# Substitutions in an antibody Fv against a PqqD family protein

The target was a bacterial protein of the PqqD family. Its binding site spanned several short strands, their adjoining loops and the end of a helix near the C terminus.

Target sequence: MTDRREFIKTGLILGAGLMLLRGTPVWGVGRKEKTDGRKLLGSFPKRSPYFDSRPDGDGLVLVPLGGGEPVYRLNRVAGAIWEACDGRHNPKQIAEMLTRRFEVSEDVCLRDTLELLSVLYQEGLISL

Starting antibody Fv: VH: EVQLVQSGAEVKKPGESLKISCKGSGYDLTSDVIGWVRQMPGKGLEWMGMIFLNTGKPYYSEKFKVQVTISADKSISTAYLQWSSLKASDTAMYYCARFDPNNNAALAYWGQGTLVTVSS VL: DIVMTQTPLSLSVTPGQPASISCRSSQSLLYKNGKELLHWYLQKPGQSPQLLIYEASNRFSGVPDRFSGSGSGTDFTLKISRVEAEDVGVYYCMQIYVNGYTFGQGTKVEIK

In silico complex, binder last:
């Protein structure tokens, strides 16, 4: 049985979707340039081979293979997006996969997916 | 084709600072990751840490994370390894190496090494 | 902390004879994508290290087919089917998965 309120809440909390565990927040601090949305839409995001993901509650922590300790945390929705970054799905397809798992409108899901993908790309956690 | 060229050998005294470099060429640097490896005289290889050139974010092994600073200047495709105060025990050969994106983080391409000698 | 143990630490081989080097990890190196995150390197005298084998068993470009790698989990082996003079040097295994990257202590191969 799925809690409707839980799905709606987790689908909308993208602003804290990626957290830096060692200090400075990823979002809202020193963001330099946004990635072109058209470039992002036409891409096939792929997880960096230099980070391992490990479960942490309902989300994930990301561990650099060369550094050993977790440095990022992804909430439940952000973790799902990151796991869908397999190099074989564009952002629209990723968002569609998420709407099958979470009760959220397609427009909100795509917008939030693109925002996360942009941040993941800027942090070097995915390639396009 | 792919080349990593390191700065020349250094002879220093304890307490001095030092910054050595590793410049990459002959390849696409979009997602390049440069690692640093130490080899003390007569000893084996030790992983020190790495840096993502596109973001400038370094990641250190636990042993080295307070011993050195790893940095980069992506505009000239260069990674740096830096000491604020050298010790005699820092005498070693230092290699940079590039991860091969096609071989799941294997260190496939190596610089020629920079010999650092720290003596009184 | 992960421990990478190579045996033997030194190996003296008659030219043309086979050689075998063991690398043991204190933890499994089998990654969730099914790959063994273990590489082998050779450092010839006076040279930088060079990649020989990646992901336990794959020869890197330009590596002669007399070199082969095998193993899984915690136990890995590098074999040289017929040792040649140019194969002298120190062989290192390296794990790239658990708590950062770790080299084995090295195996020195000499011709007797």
């Amino acid at each position: 049985m799925t809690d409707r309120r839980e799905f709606i809440k987790t689908g909308l909390i993208l602003g804290a979707g990626l957290m830096l565990l060692r200090g400075t927040p990823v979002w809202g601090v020193g963001r330099k340039e946004k990635t072109d949305g058209r470039k992002l839409l036409g891409s096939f995001p792929k997880r960096s081979p230099y980070f391992d993901s490990r479960p942490d509650g309902d989300g994930l922590v990301l561990v650099p293979l060369g550094g050993g300790e977790p440095v990022y945390r992804l909430n439940r929705v952000a973790g799902a997006i990151w796991e869908a970054c397999d190099g074989r799905h564009n952002p629209k397809q990723i968002a569609e996969m998420l709407t099958r798992r979470f009760e959220v409108s397609e427009d909100v899901c795509l917008r939030d997916t693109l925002e996360l993908l942009s941040v993941l790309y800027q942090e070097g956690l995915i390639s396009l | 084709e792919v080349q990593l060229v390191q700065s020349g050998a250094e002879v220093k005294k304890p307490g001095e600072s030092l910054k050595i470099s590793c410049k990459g060429s002959g390849y696409d640097l979009t997602s390049d990751v440069i690692g640093w490896v130490r080899q003390m005289p007569g000893k084996g290889l030790e992983w020190m840490g790495m840096i993502f050139l596109n973001t400038g974010k370094p990641y250190y092994s636990e042993k080295f994370k307070v011993q050195v600073t790893i940095s980069a200047d992506k505009s000239i495709s260069t990674a740096y390894l830096q000491w604020s105060s050298l010790k005699a025990s820092d005498t070693a050969m230092y290699y940079c190496a590039r991860f091969d994106p096609n071989n799941n983080a294997a260190l496939a391409y190596w610089g020629q090494g920079t010999l650092v000698t720290v003596s009184s | 902390d992960i421990v990478m143990t190579q045996t033997p630490l030194s190996l003296s081989v008659t030219p043309g004879q086979p050689a075998s080097i063991s690398c043991r990890s204190s933890q499994s190196l089998l990654y969730k994508n099914g790959k063994e995150l273990l590489h082998w390197y050779l450092q010839k005298p006076g040279q930088s290290p060079q990649l020989l084998i990646y992901e336990a068993s794959n020869r890197f470009s330009g590596v002669p087919d007399r070199f082969s790698g095998s193993g899984s989990g915690t136990d890995f082996t590098l074999k040289i089917s017929r040792v040649e003079a140019e194969d002298v040097g120190v062989y290192y295994c390296m794990q790239i998965y658990v708590n950062g990257y770790t080299f084995g202590q090295g195996t020195k191969v000499e011709i007797k």

All structures and binding effects described here came from computation rather than measurement. Antibody residues are marked HC (heavy chain) or LC (light chain) and numbered sequentially along each chain, not by an antibody numbering scheme.

In the starting model, HC Val33, Phe52, Phe99 and Ala105 surrounded target Tyr50, while HC Tyr59 lay against target Phe51, Pro64 and Val71. LC Tyr31 and Lys32 engaged target Asp52, and HC Lys57 paired with target Glu123. Both chains met the target loop containing Leu65 and Gly66. Each trial modified the working design, meaning the best design up to that point.

## Trial 1: LC Y31V and K32R

With LC Y31V and K32R in CDR-L1, predicted affinity fell steeply, and the pair was discarded. LC Tyr31 had packed against target Asp52 and hydrogen-bonded to it, while LC Lys32 had formed a salt bridge with Asp52 and hydrogen bonds with target Ser53. The variant could not be placed reliably on the target. Valine lacks the reach and hydroxyl of tyrosine, and arginine presents its charge in a different geometry from lysine, so either could have contributed.

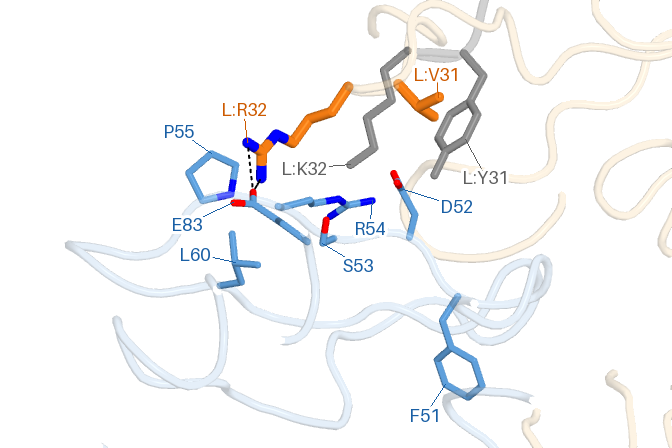
LC Y31V and K32R near target Phe51, Asp52, Ser53 and Arg54, with old side chains gray, new ones orange and target residues blue. These views use one predicted model apiece and draw its polar contacts as dashes; the description keeps to bonds found in a majority of the models.

## Trial 2: HC Y59K

The CDR-H2 substitution HC Y59K was predicted to be severely damaging and was not kept. The tyrosine had covered target Phe51, Pro64 and Val71 and hydrogen-bonded to target Tyr72. No dependable binding pose emerged with lysine. A flexible, charged side chain was probably a poor replacement for a broad ring on this nonpolar patch.

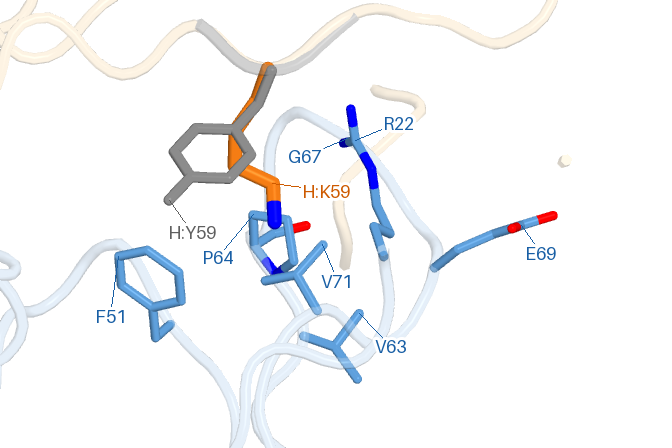
HC Y59K, laid onto the earlier design's pose, with target Phe51, Pro64 and Val71.

## Trial 3: HC T55R and Y59I

Combining HC T55R and Y59I in CDR-H2 greatly reduced predicted binding, so the starting design remained in use. HC Thr55 had rested against target Glu123, but the variant's pose was too uncertain to show whether arginine reached that acid. Isoleucine kept HC position 59 hydrophobic while losing the ring and hydroxyl. Together with trial 2, this suggested a preference for tyrosine there, although the arginine may also have done harm.

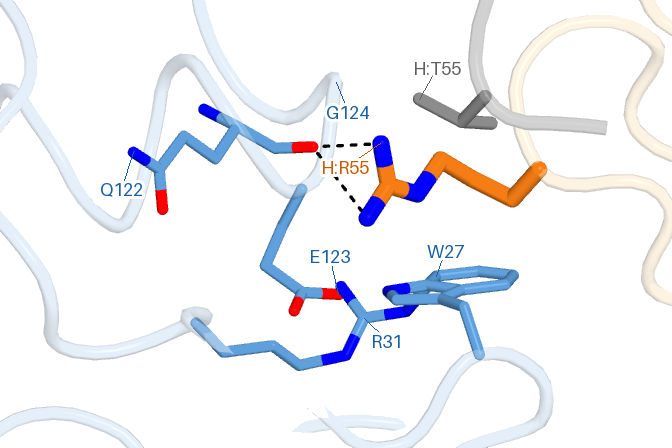
HC T55R with target Gln122, Glu123 and Gly124.

## Trial 4: HC F99W and LC K32H

Predicted affinity decreased sharply with HC F99W in CDR-H3 and LC K32H in CDR-L1, and neither was retained. The original residues had contacted target Tyr50 and the target Asp52–Ser53 segment, respectively. The new contacts could not be assigned with confidence. Tryptophan may have crowded Tyr50, and the shorter, mostly neutral histidine would be unlikely to preserve the salt bridge to Asp52.

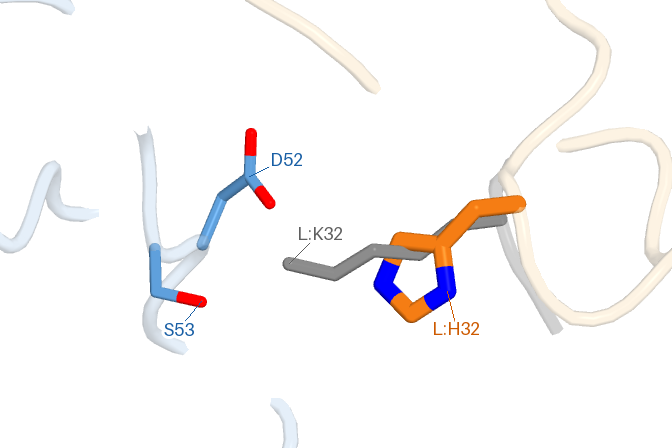
LC K32H, superimposed on the earlier design's pose, beside target Asp52 and Ser53.

## Trial 5: HC A105L

When HC A105L was introduced in CDR-H3, predicted affinity rose, and the variant became the working design. Alanine had touched only target Tyr50, whereas leucine kept that contact and also reached target Pro49. The longer side chain probably buried more nonpolar surface against these neighboring rings. Because it was the only change, the gain could be assigned to it.

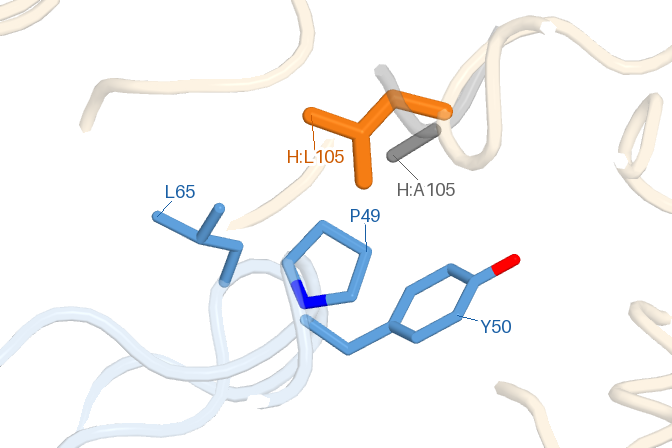
HC A105L with target Pro49, Tyr50 and Leu65.

## Trial 6: HC V33I, HC L105V and LC Y101P

Together, HC V33I, HC L105V and LC Y101P were predicted to be highly damaging and were set aside. HC Val33 in CDR-H1 and HC Leu105 had both packed against target Tyr50, and LC Tyr101 in CDR-L3 against target Leu65 and Gly66. Without a reliable model of the variant complex, the cause stayed open. Isoleucine might have crowded Tyr50, valine might have fallen short of target Pro49, or proline might have distorted CDR-L3.

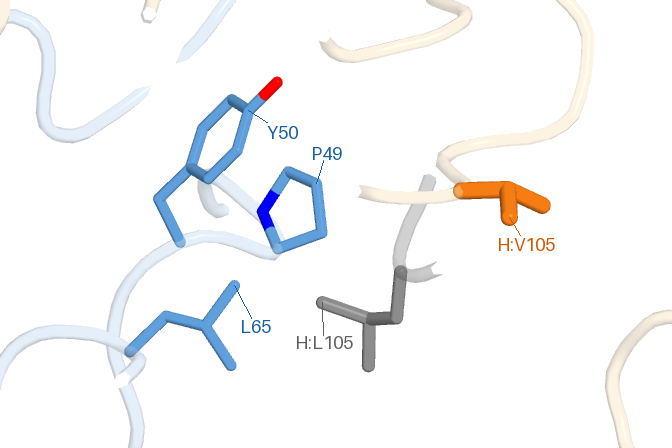
HC L105V beside target Pro49, Tyr50 and Leu65.

## Trial 7: HC N104R

HC N104R in CDR-H3 left predicted binding essentially unchanged and was not adopted. The asparagine had made no consistent contact with the target. Arginine packed against target Pro49 but brought its positive charge close to target Lys46, so repulsion may have offset the added packing.

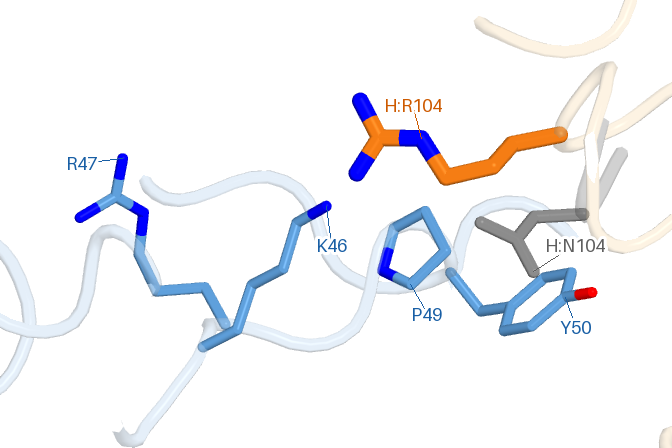
HC N104R with target Lys46, Arg47, Pro49 and Tyr50.

## Trial 8: HC N54K and N103G

Predicted affinity increased with HC N54K in CDR-H2 and N103G in CDR-H3, and both entered the working design. Neither asparagine had engaged the target steadily. The new lysine grazed target Tyr121, Gln122 and Gly124, and the glycine lightly touched target Pro49. Elsewhere, HC Lys57 gained a hydrogen bond to target Tyr72.

A positive charge can suit the exposed carbonyls at the C-terminal end of a helix, and glycine may have let CDR-H3 settle more comfortably. The direct contacts were faint, however, and neither substitution was tested alone.

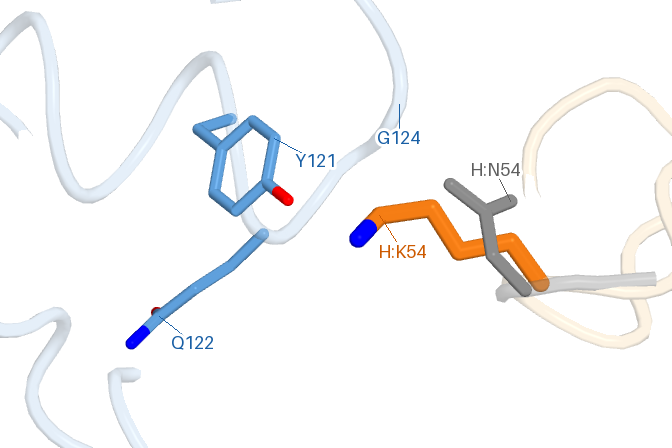
HC N54K near target Tyr121, Gln122 and Gly124.

## Trial 9: LC Y31N and I96L

The pairing of LC Y31N in CDR-L1 with I96L in CDR-L3 reduced predicted binding and was dropped. Asparagine lost the tyrosine's packing and hydrogen bond with target Asp52. At LC position 96, leucine brushed target Leu65 much as isoleucine had. Loss of the tyrosine was therefore the likelier cause, and new packing between HC Lys54 and target Tyr121 apparently did not compensate.

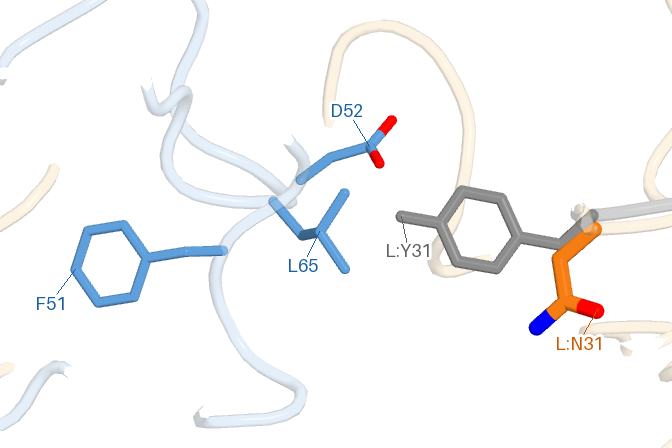
LC Y31N with target Phe51, Asp52 and Leu65.

## Trial 10: LC Y97S

LC Y97S in CDR-L3 was predicted to be tolerated, with no clear gain, so the working design stayed as it was. Tyrosine had only skimmed target Leu65, whereas serine formed a main-chain hydrogen bond with the backbone of target Gly66. The adjacent LC Val98 gained packing against target Val63 and a backbone hydrogen bond with target Gly68, and HC Lys54 packed against target Tyr121. These added contacts did not explain the neutral outcome.

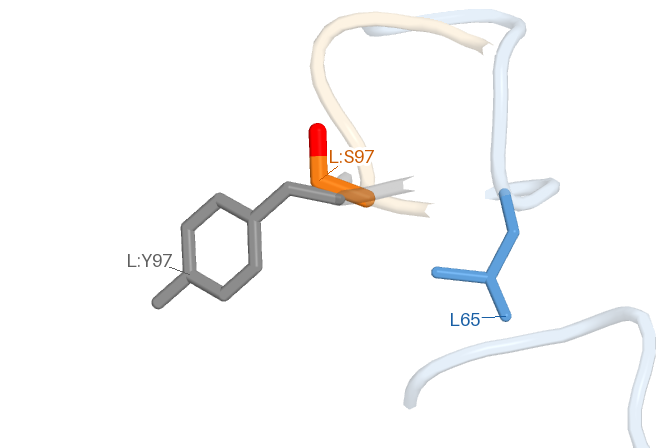
LC Y97S beside target Leu65.

## Trial 11: HC T55K, LC K32S and LC G100T

Predicted affinity fell substantially with HC T55K, LC K32S and LC G100T, and none was carried forward. HC Lys55 packed against target Glu123 as threonine had, without forming a salt bridge. LC Ser32 lost the interactions with target Asp52 and Ser53, and LC Thr100 in CDR-L3 lost the glycine's light contact with target Gly66 and Gly67. The missing salt bridge to Asp52 was a plausible cause, but replacing glycine with a branched residue could also have strained the loop.

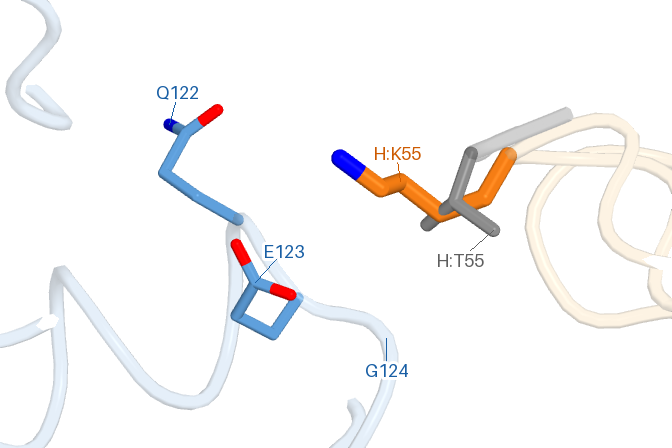
HC T55K with target Gln122, Glu123 and Gly124.

## Trial 12: HC F99Y, LC Y97S and LC N99S

The combination of HC F99Y, LC Y97S and LC N99S improved predicted binding and became the working design. HC Tyr99 preserved the packing against target Tyr50, while LC position 99 in CDR-L3 made no steady target contact before or after. As in trial 10, LC Ser97 and Val98 formed backbone hydrogen bonds with target Gly66 and Gly68, and the valine packed against target Val63. The framework residue HC Trp47 regained packing against target Gly66, while LC Tyr101 lost its contact with target Leu65.

Since LC Y97S alone had been neutral, the gain presumably required at least one of the other substitutions, acting independently or together with it.

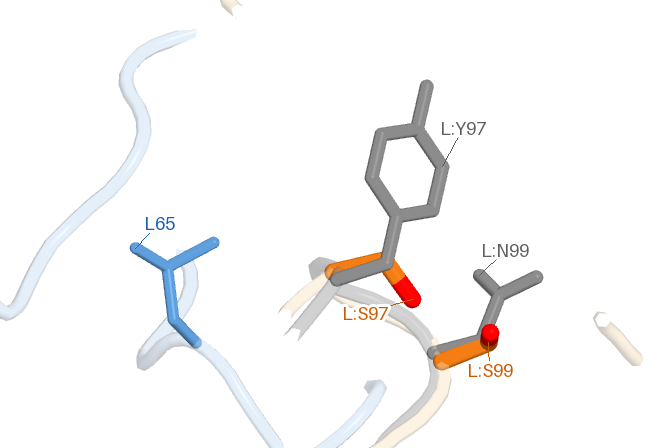
LC Y97S and N99S with target Leu65.

## Trial 13: LC Y101K

Predicted binding was about the same after LC Y101K in CDR-L3, and the tyrosine was retained. Lysine packed against target Gly66 just as tyrosine had, suggesting that this contact did not require an aromatic ring.

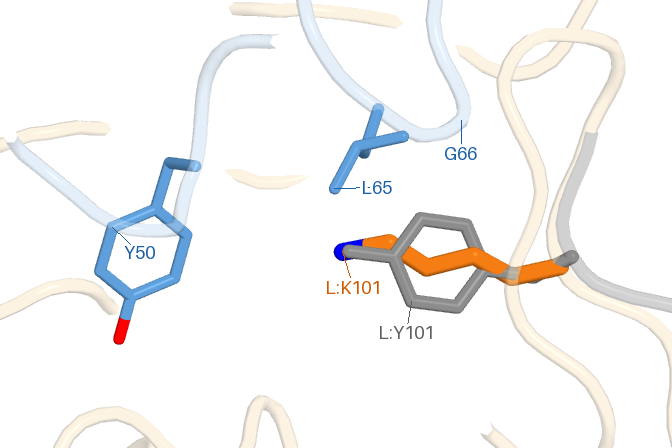
LC Y101K near target Tyr50, Leu65 and Gly66.

## Trial 14: LC I96V

LC I96V, also in CDR-L3, made little difference to predicted affinity and was not kept. Isoleucine had packed against target Leu65, which the shorter valine only just reached. The lost packing appeared to contribute little.

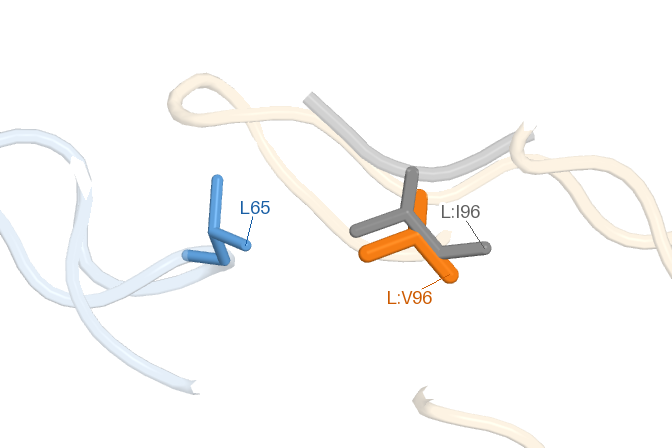
LC I96V beside target Leu65.

## Trial 15: HC K57Y

In CDR-H2, HC K57Y was predicted to be tolerated without advantage, so lysine stayed. The lysine had formed a salt bridge with target Glu123 and a hydrogen bond with target Tyr72. Tyrosine instead packed against Glu123 and hydrogen-bonded to it, while LC Tyr101 recovered its contact with target Leu65. The new interactions may have roughly balanced those lost.

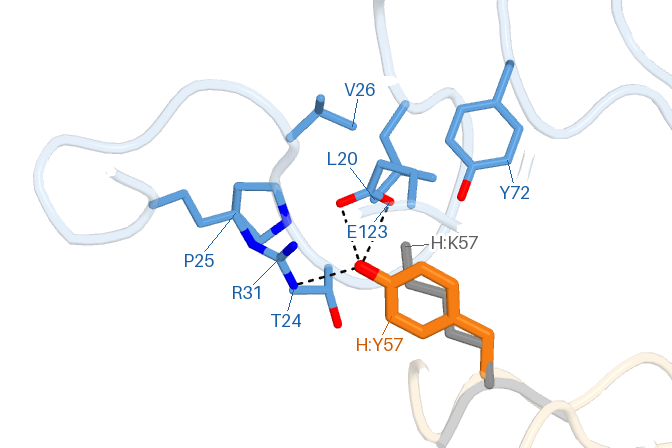
HC K57Y with target Pro25, Tyr72 and Glu123.

## The resulting design

The best design was that of trial 12, carrying HC N54K, F99Y, N103G and A105L with LC Y97S and N99S. Its predicted affinity was far above that of the starting Fv, and its interface was modelled with confidence.

Final sequences: VH: EVQLVQSGAEVKKPGESLKISCKGSGYDLTSDVIGWVRQMPGKGLEWMGMIFLKTGKPYYSEKFKVQVTISADKSISTAYLQWSSLKASDTAMYYCARYDPNGNLALAYWGQGTLVTVSS VL: DIVMTQTPLSLSVTPGQPASISCRSSQSLLYKNGKELLHWYLQKPGQSPQLLIYEASNRFSGVPDRFSGSGSGTDFTLKISRVEAEDVGVYYCMQISVSGYTFGQGTKVEIK

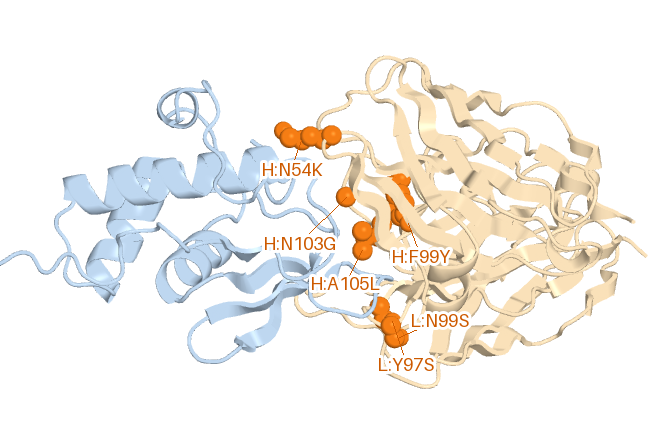
The whole final complex, with the target pale blue, the antibody pale orange and side chains that differ from the start shown as orange spheres.

## What the predictions favored

Around target Pro49 and Tyr50, the predictions favored a hydrophobic cluster of HC Val33, Phe52 and Leu105, with phenylalanine or tyrosine at HC position 99. HC A105L was the only substitution predicted to be advantageous on its own. The target patch of Phe51, Pro64 and Val71 favored HC Tyr59, and target Asp52 was best served by the ring and hydroxyl of LC Tyr31 and the charge of LC Lys32. Every variant that altered one of those three antibody residues had lower predicted affinity, although only HC Y59K was tested alone.

At the helix end, the favored design offered hydrogen-bond donors. HC Lys54 reached the backbone of target Tyr121, and either lysine or tyrosine at HC position 57 engaged target Glu123. Along the target's glycine-rich loop, LC Ser97 and Val98 supplied backbone hydrogen bonds, while LC positions 96 and 101 accepted valine and lysine, respectively.

The predictions argued chiefly against putting lysine on the nonpolar patch or replacing the partners of target Asp52. Arginine near target Lys46 brought no benefit. Tryptophan at HC position 99, basic residues at HC position 55, threonine at LC position 100 and proline at LC position 101 warranted caution, but each appeared only in a combination, so its own effect remained unknown.